Researcher: The target is a DUF1871 family protein from an unclassified Paenibacillus.

Target sequence: MNISYDKVEDVINKWDPINLFPLFPPDEYKKEIDFIANFTKKSNDTKEIANYIYVIFTEHFGETVFDKDRDECLTIANSLLE

Starting nanobody, numbered sequentially: QVQLVESGGGSVQAGGSLRLSCAASGYIPSILYMAWFRQAPGKGDERVAVIYRGSSTPNYADSVKGRFTISQDNAKNTVYLQMNSLKPEDTALYYCASLRRLSPGDYELNWGQGTQVTVSS

Folding the sequences together gives this model.
Amino acid sequence: MNISYDKVEDVINKWDPINLFPLFPPDEYKKEIDFIANFTKKSNDTKEIANYIYVIFTEHFGETVFDKDRDECLTIANSLLE
Amino acid sequence: QVQLVESGGGSVQAGGSLRLSCAASGYIPSILYMAWFRQAPGKGDERVAVIYRGSSTPNYADSVKGRFTISQDNAKNTVYLQMNSLKPEDTALYYCASLRRLSPGDYELNWGQGTQVTVSS
């Protein structure tokens, strides 16, 4: 399965887990979207994608700012594969 | 509530430098990030720089990368914007914003009145 960059962008921006929008520019998550899109070229396993989302946001924003759990990340991963 | 007061604006010639300050007061431990925005005449707001609590890597607008540096002094509850190599295009009202979490999924955005930066040729 080939998940497009635009699909990843739409899902992540709508999710907005850091609560940046609409104040921040629409490309504020570009780094995270790039990493996730590239990872989905290597894996279409929902659990692997969910873990990757969790790790990328935790590393980039820190545990204090990124407060979503792995179950929420699984919901986002499922949205990517729809 | 968090209250934000900016200072350090002024007029400078192109190529010059300014250092802006944003002092925060109130319930500071709940702040998740502090950011600088600017509003140029006839344009919308632009996020210039942001620093997240617990992260070591600030984010910058492409237009200011390499010229502006955001930093913070937690002891003074103050965020700074060092602006180097200023251009006339940097002329704007600069203001800071903060986000704090009140409860899971419930956030409060606060912003200051701003400080004017004018860069002449």

Modeller: All structures and binding effects here are computed, not measured.

Researcher: What do Y52R, S55Y and R101Q do to the nanobody?

Modeller: Computed binding goes down, and the variant has no reliable pose. In the parent sequence, CDR2's Y52 lies against target F61 and V65, S55 hydrogen-bonds to the target's H60 backbone, and CDR3's R101 pairs with target D67. Glutamine cannot keep that salt bridge.

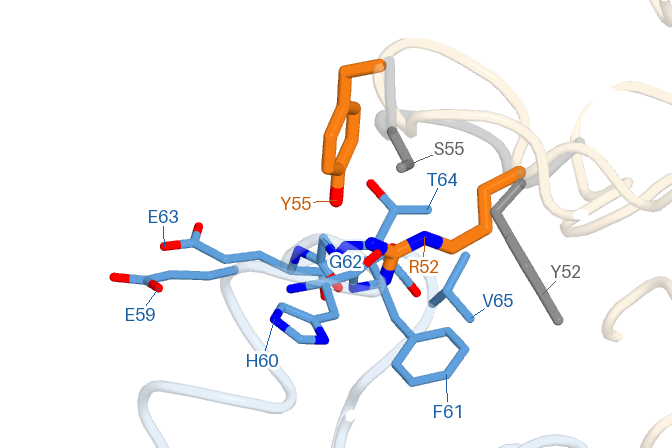
Y52R and S55Y overlaid on the parent pose near target H60, F61 and V65, with old side chains gray, new ones orange and target residues blue. Throughout, dashed lines are the polar contacts of just the one model drawn; the text counts only contacts that most of the models share.

Researcher: And Y33D, N59D and Y107G?

Modeller: A predicted loss, with placement uncertain. Y33 in CDR1 covers target L20 and F24, a greasy surface that probably suits aspartate poorly. Glycine removes the ring touching target N19, and N59's hydrogen bond to target K31 is also at stake.

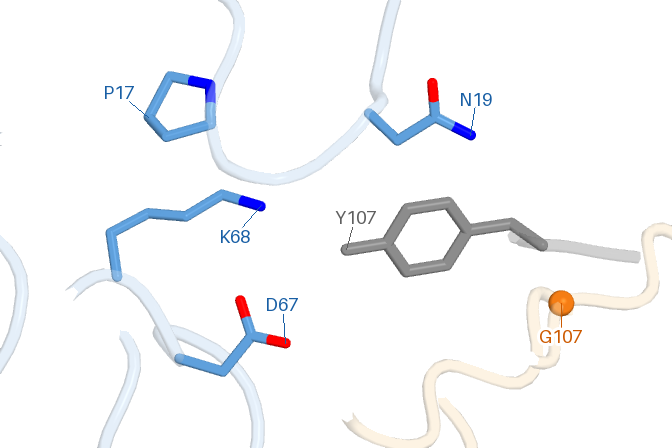
Y107G overlaid on the parent pose near target N19.

Researcher: What about R53N, N59Q and R101M?

Modeller: Predicted affinity decreases, again without a dependable pose. The substitutions shorten the side chain touching target T64, lengthen the partner of target K31, and remove the charge facing target D67. Any could be responsible.

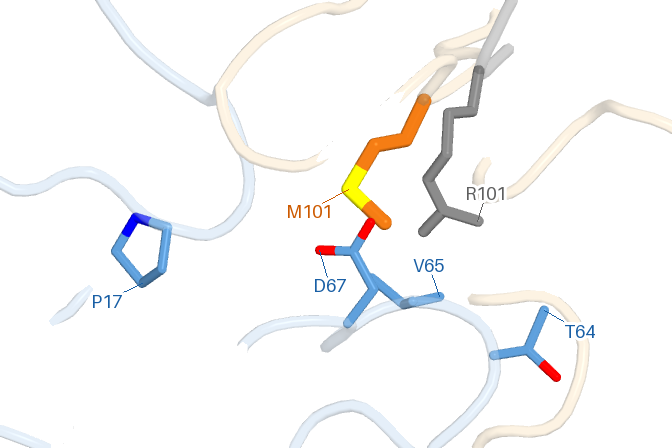
R101M overlaid on the parent pose near target T64, V65 and D67.

Researcher: How do L32Q, Y33F and L99R fare?

Modeller: They bring a large predicted gain and enter the parent sequence. In CDR3, L99 only grazes target I18 and N19, whereas arginine hydrogen-bonds to their backbone. F33 keeps target F24 and trades L20 for L23, while position 32 stays peripheral. The new bonds plausibly help, though no substitution is isolated.

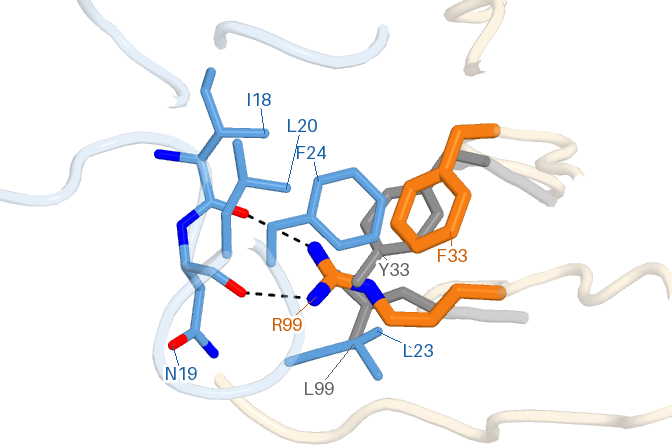
Y33F and L99R beside target I18, N19, L20, L23 and F24.

Researcher: Then Y52F and T57N, both in CDR2?

Modeller: Computed binding goes up, so both are carried forward. F52 gives up tyrosine's hydrogen bond to target E28 but retains contact with target L20 and F61. Where threonine merely brushes target K31, N57 hydrogen-bonds to it, perhaps thanks to its longer reach.

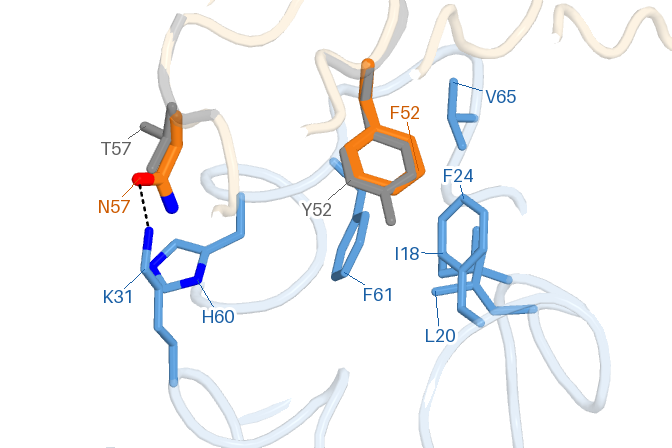
Y52F and T57N near target L20, K31, H60 and F61.

Researcher: What follows from Q32V and P58Q?

Modeller: Predicted affinity decreases. V32 touches the target only lightly, and position 58 still bonds to target K31 through its backbone. R99 loses its bond to target I18, but F33 and N57 gain contacts, so the cause is unclear.

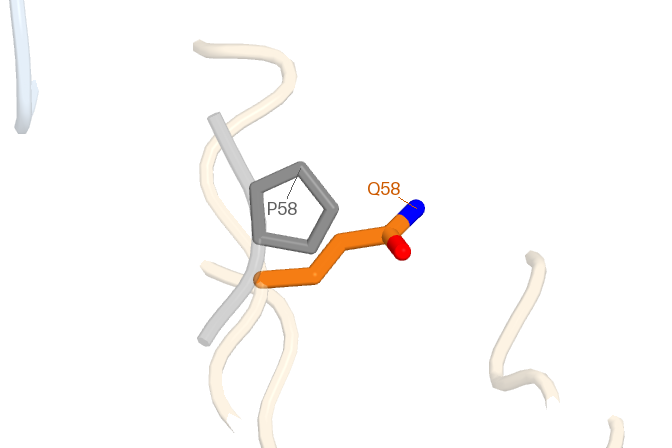
P58Q, with no target residue close enough to be drawn.

Researcher: Suppose we take F52Y, N57G and N59K.

Modeller: Computed binding drops sharply, and no trustworthy pose emerges. Both parent asparagines hydrogen-bond to target K31, and N59 also reaches target E28. Glycine deletes one partner, while lysine may be repelled by K31.

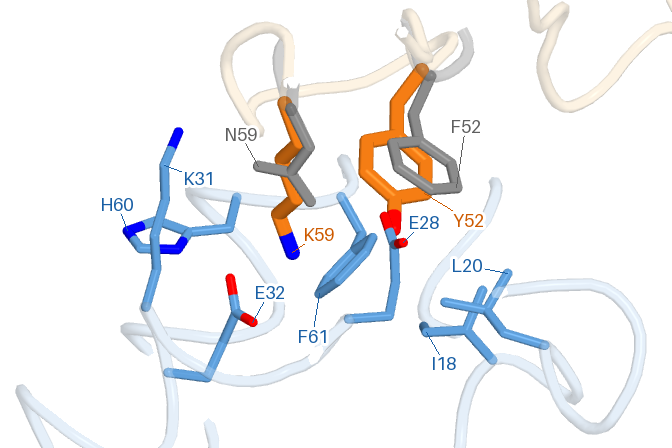
F52Y and N59K overlaid on the parent pose near target E28, K31 and F61.

Researcher: What about G54D, P104K and L109Y?

Modeller: A predicted gain, and all three join the parent sequence. In CDR2, G54 scarcely meets the target, while aspartate hydrogen-bonds to target T64. CDR3's Y109 rests on target L23 as leucine does, and position 104 has no lasting contact before or after. The added bond is a plausible contributor.

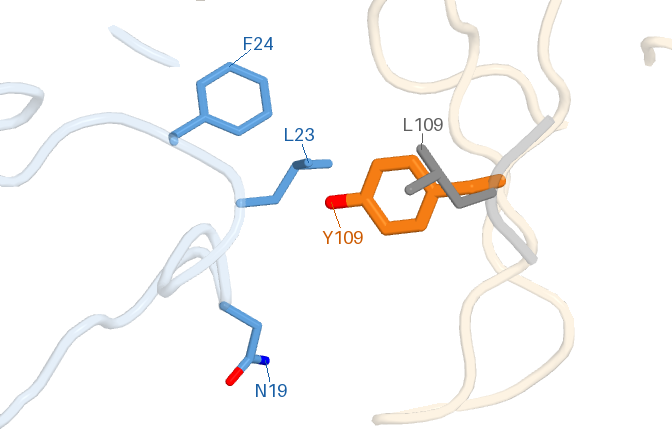
L109Y beside target N19, L23 and F24.

Researcher: And A35S, S55P and Y109I?

Modeller: The predicted loss is large, with no settled pose. Parent S55 hydrogen-bonds to the backbone of target E59 and H60, which proline, lacking a donor, cannot do. Isoleucine replaces the ring against target L23, and serine adds polarity near target F24.

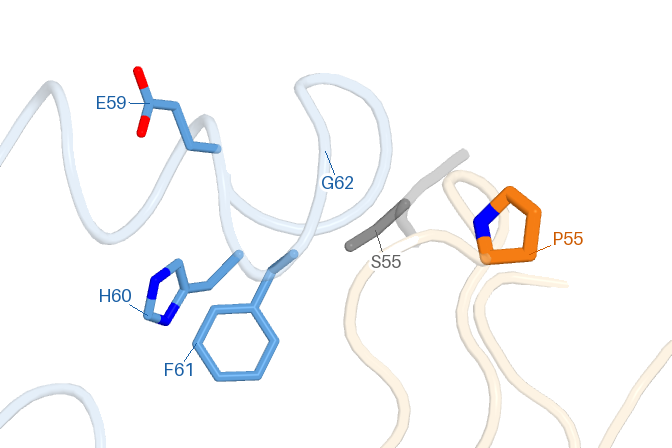
S55P overlaid on the parent pose near target E59, H60 and F61.

Researcher: How about S55T, N59Q and R99I?

Modeller: Predicted affinity decreases steeply, leaving the pose in doubt. The first two keep their functional groups but change shape, which may disturb their hydrogen bonds. Isoleucine cannot reproduce arginine's bonds to the target's I18 and N19 backbone.

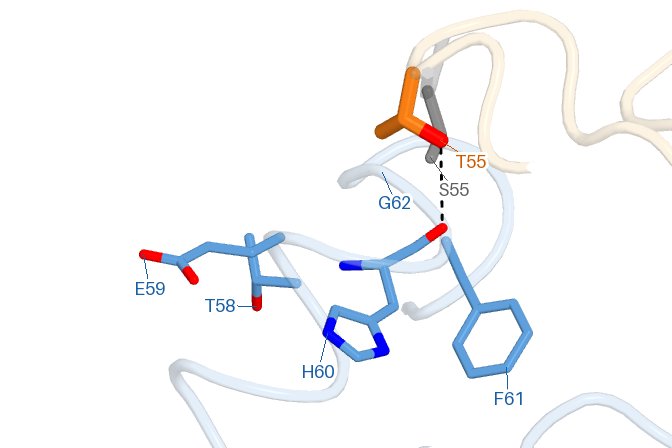
S55T near target E59, H60 and F61.

Researcher: What happens with P58D and Y107K?

Modeller: Computed binding goes far down. Y107 both lies against target N19 and hydrogen-bonds to it, whereas lysine hardly reaches it. D58 keeps the backbone bond to target K31, but neighbouring N57 loses its bond to target H60. Losing the ring or proline's rigidity could matter.

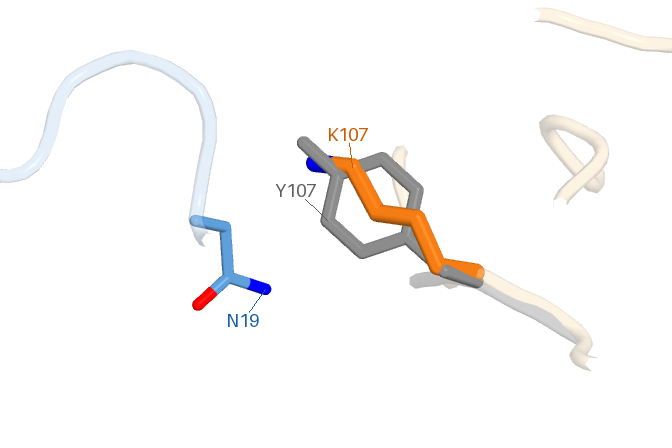
Y107K beside target N19.

Researcher: And V50S, D54K and S55D?

Modeller: A large predicted loss, without a credible pose. Serine removes V50's hydrophobic contact with target F24, and lysine replaces the acceptor for target T64. Aspartate at 55 probably sits badly against the target's backbone carbonyls.

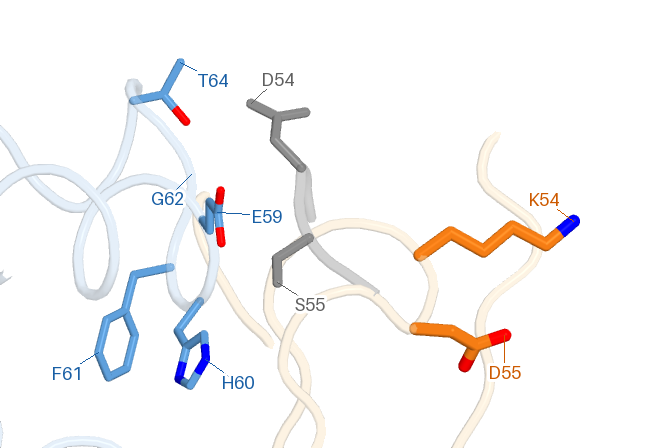
S55D and D54K overlaid on the parent pose near target E59, H60 and T64.

Researcher: What do F33Y and R99Y give?

Modeller: Predicted affinity decreases greatly. Both tyrosines hydrogen-bond to target N19, but arginine's backbone bonds to target I18 and N19 are gone, as are N57's bonds to target K31 and H60. New contacts around the rings apparently do not compensate.

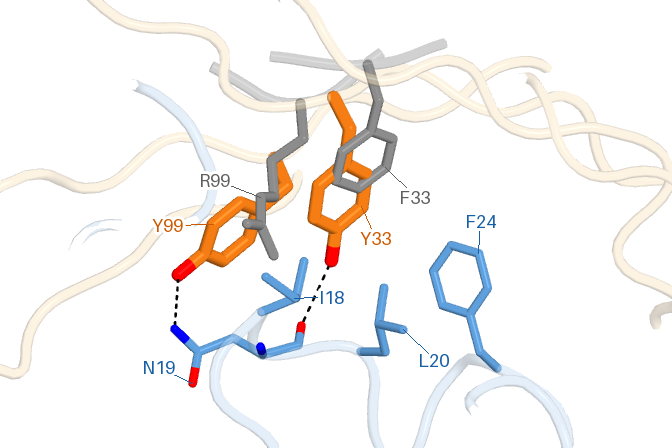
F33Y and R99Y beside target I18, N19, L20 and F24.

Researcher: How do F52V and D54G compare?

Modeller: Computed binding falls heavily, and the placement is unreliable. Glycine forfeits the bond to target T64, but earlier parent sequences hold a pose with G54. That points tentatively to valine being too small to replace the ring against target F61.

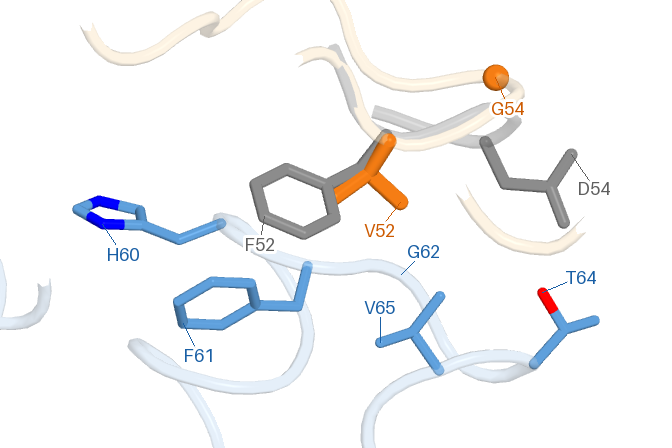
F52V and D54G overlaid on the parent pose near target F61 and T64.

Researcher: What about V50A, S55G and R99K?

Modeller: The variant shows a large predicted loss and no convincing pose. Alanine offers target F24 less surface, and glycine lacks serine's hydroxyl. Lysine keeps the charge but may not bridge two target backbone groups as arginine does.

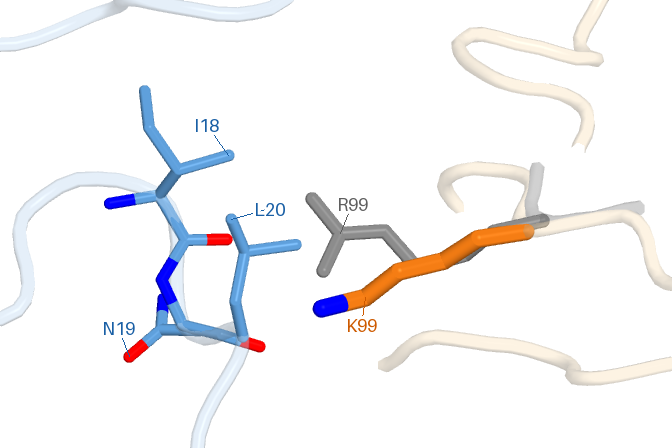
R99K overlaid on the parent pose near target I18 and N19.

Researcher: And D54N, S55N and N59T?

Modeller: Predicted affinity decreases sharply, with the pose unresolved. All three stay polar, yet they alter the partners of target T64, E59, H60, E28 and K31. This CDR2 network seems to need particular shapes as well as polarity.

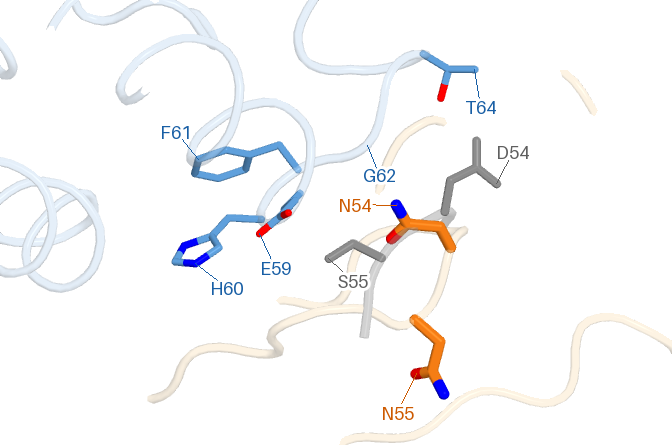
S55N and D54N overlaid on the parent pose near target E59, H60 and T64.

Researcher: What about R99L, R101I and Y109W in CDR3?

Modeller: Computed binding goes down a long way, and no pose is secure. Aliphatic side chains cannot supply the arginines' bonds to the target backbone or the salt bridge to target D67. Tryptophan also adds bulk beside target L23.

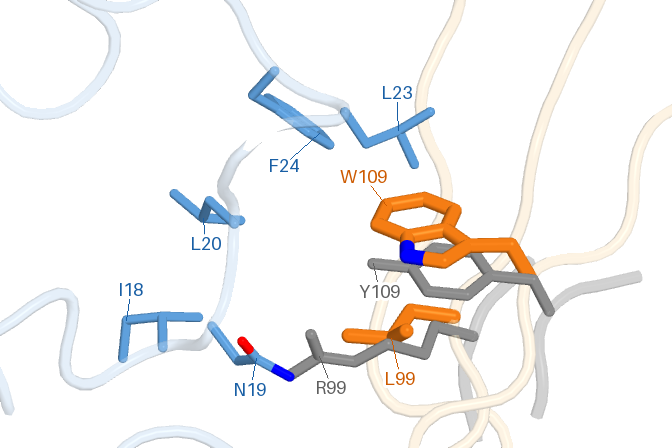
Y109W and R99L overlaid on the parent pose near target I18, N19 and L23.

Researcher: And Q32N, S56G and L102I?

Modeller: A predicted loss. N32 still meets target V65, and positions 56 and 102 have no persistent contact either way. The effect may be indirect: N57 swaps its bonds to target K31 and H60 for backbone ones, and R101 loses its bond to target T64.

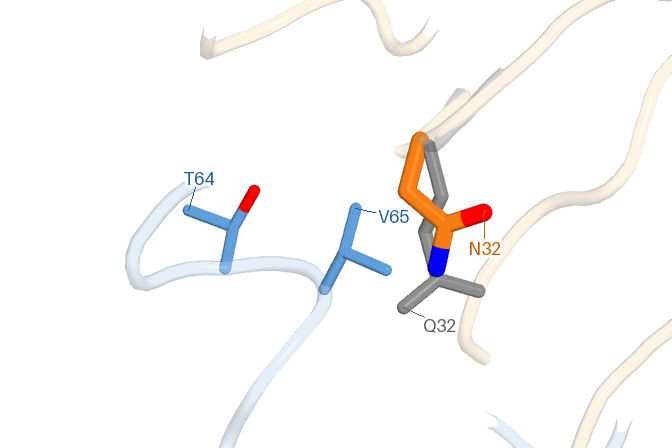
Q32N near target T64 and V65.

Researcher: Which design comes out best overall?

Modeller: The one carrying L32Q, Y33F, Y52F, G54D, T57N, L99R, P104K and L109Y, with a confidently modelled interface and a large predicted gain over the start.

Final sequence: QVQLVESGGGSVQAGGSLRLSCAASGYIPSIQFMAWFRQAPGKGDERVAVIFRDSSNPNYADSVKGRFTISQDNAKNTVYLQMNSLKPEDTALYYCASRRRLSKGDYEYNWGQGTQVTVSS

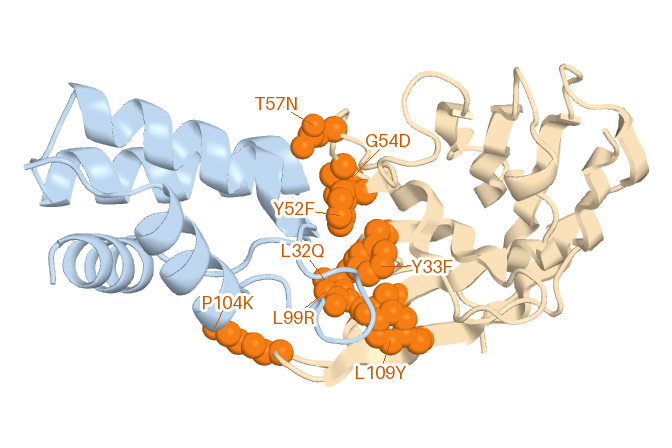
The whole final complex, target pale blue and nanobody pale orange, with side chains that differ from the start as orange spheres.

Researcher: What does this target want from a binder?

Modeller: The predictions favor hydrophobic cover for target L20, L23 and F24, supplied by binder F33, V50 and Y109 and framework F37 and W111, plus a ring at binder position 52 against target F61.

Around that core they favor well-fitted polar groups. Binder R99 and Y107 engage the target's I18 and N19 stretch, while R47 and R101 pair with target E28 and D67. In CDR2, D54 bonds to target T64, small S55 to the target's E59 and H60 backbone, and N57 and N59 to target K31.

The predictions argue against shrinking the hydrophobic residues or making them polar, removing the arginines at 99 and 101, and replacing S55, N59, P58 or Y107. Even variants built from conservative swaps fare poorly. Since every variant combines substitutions, these preferences remain inferences about individual positions.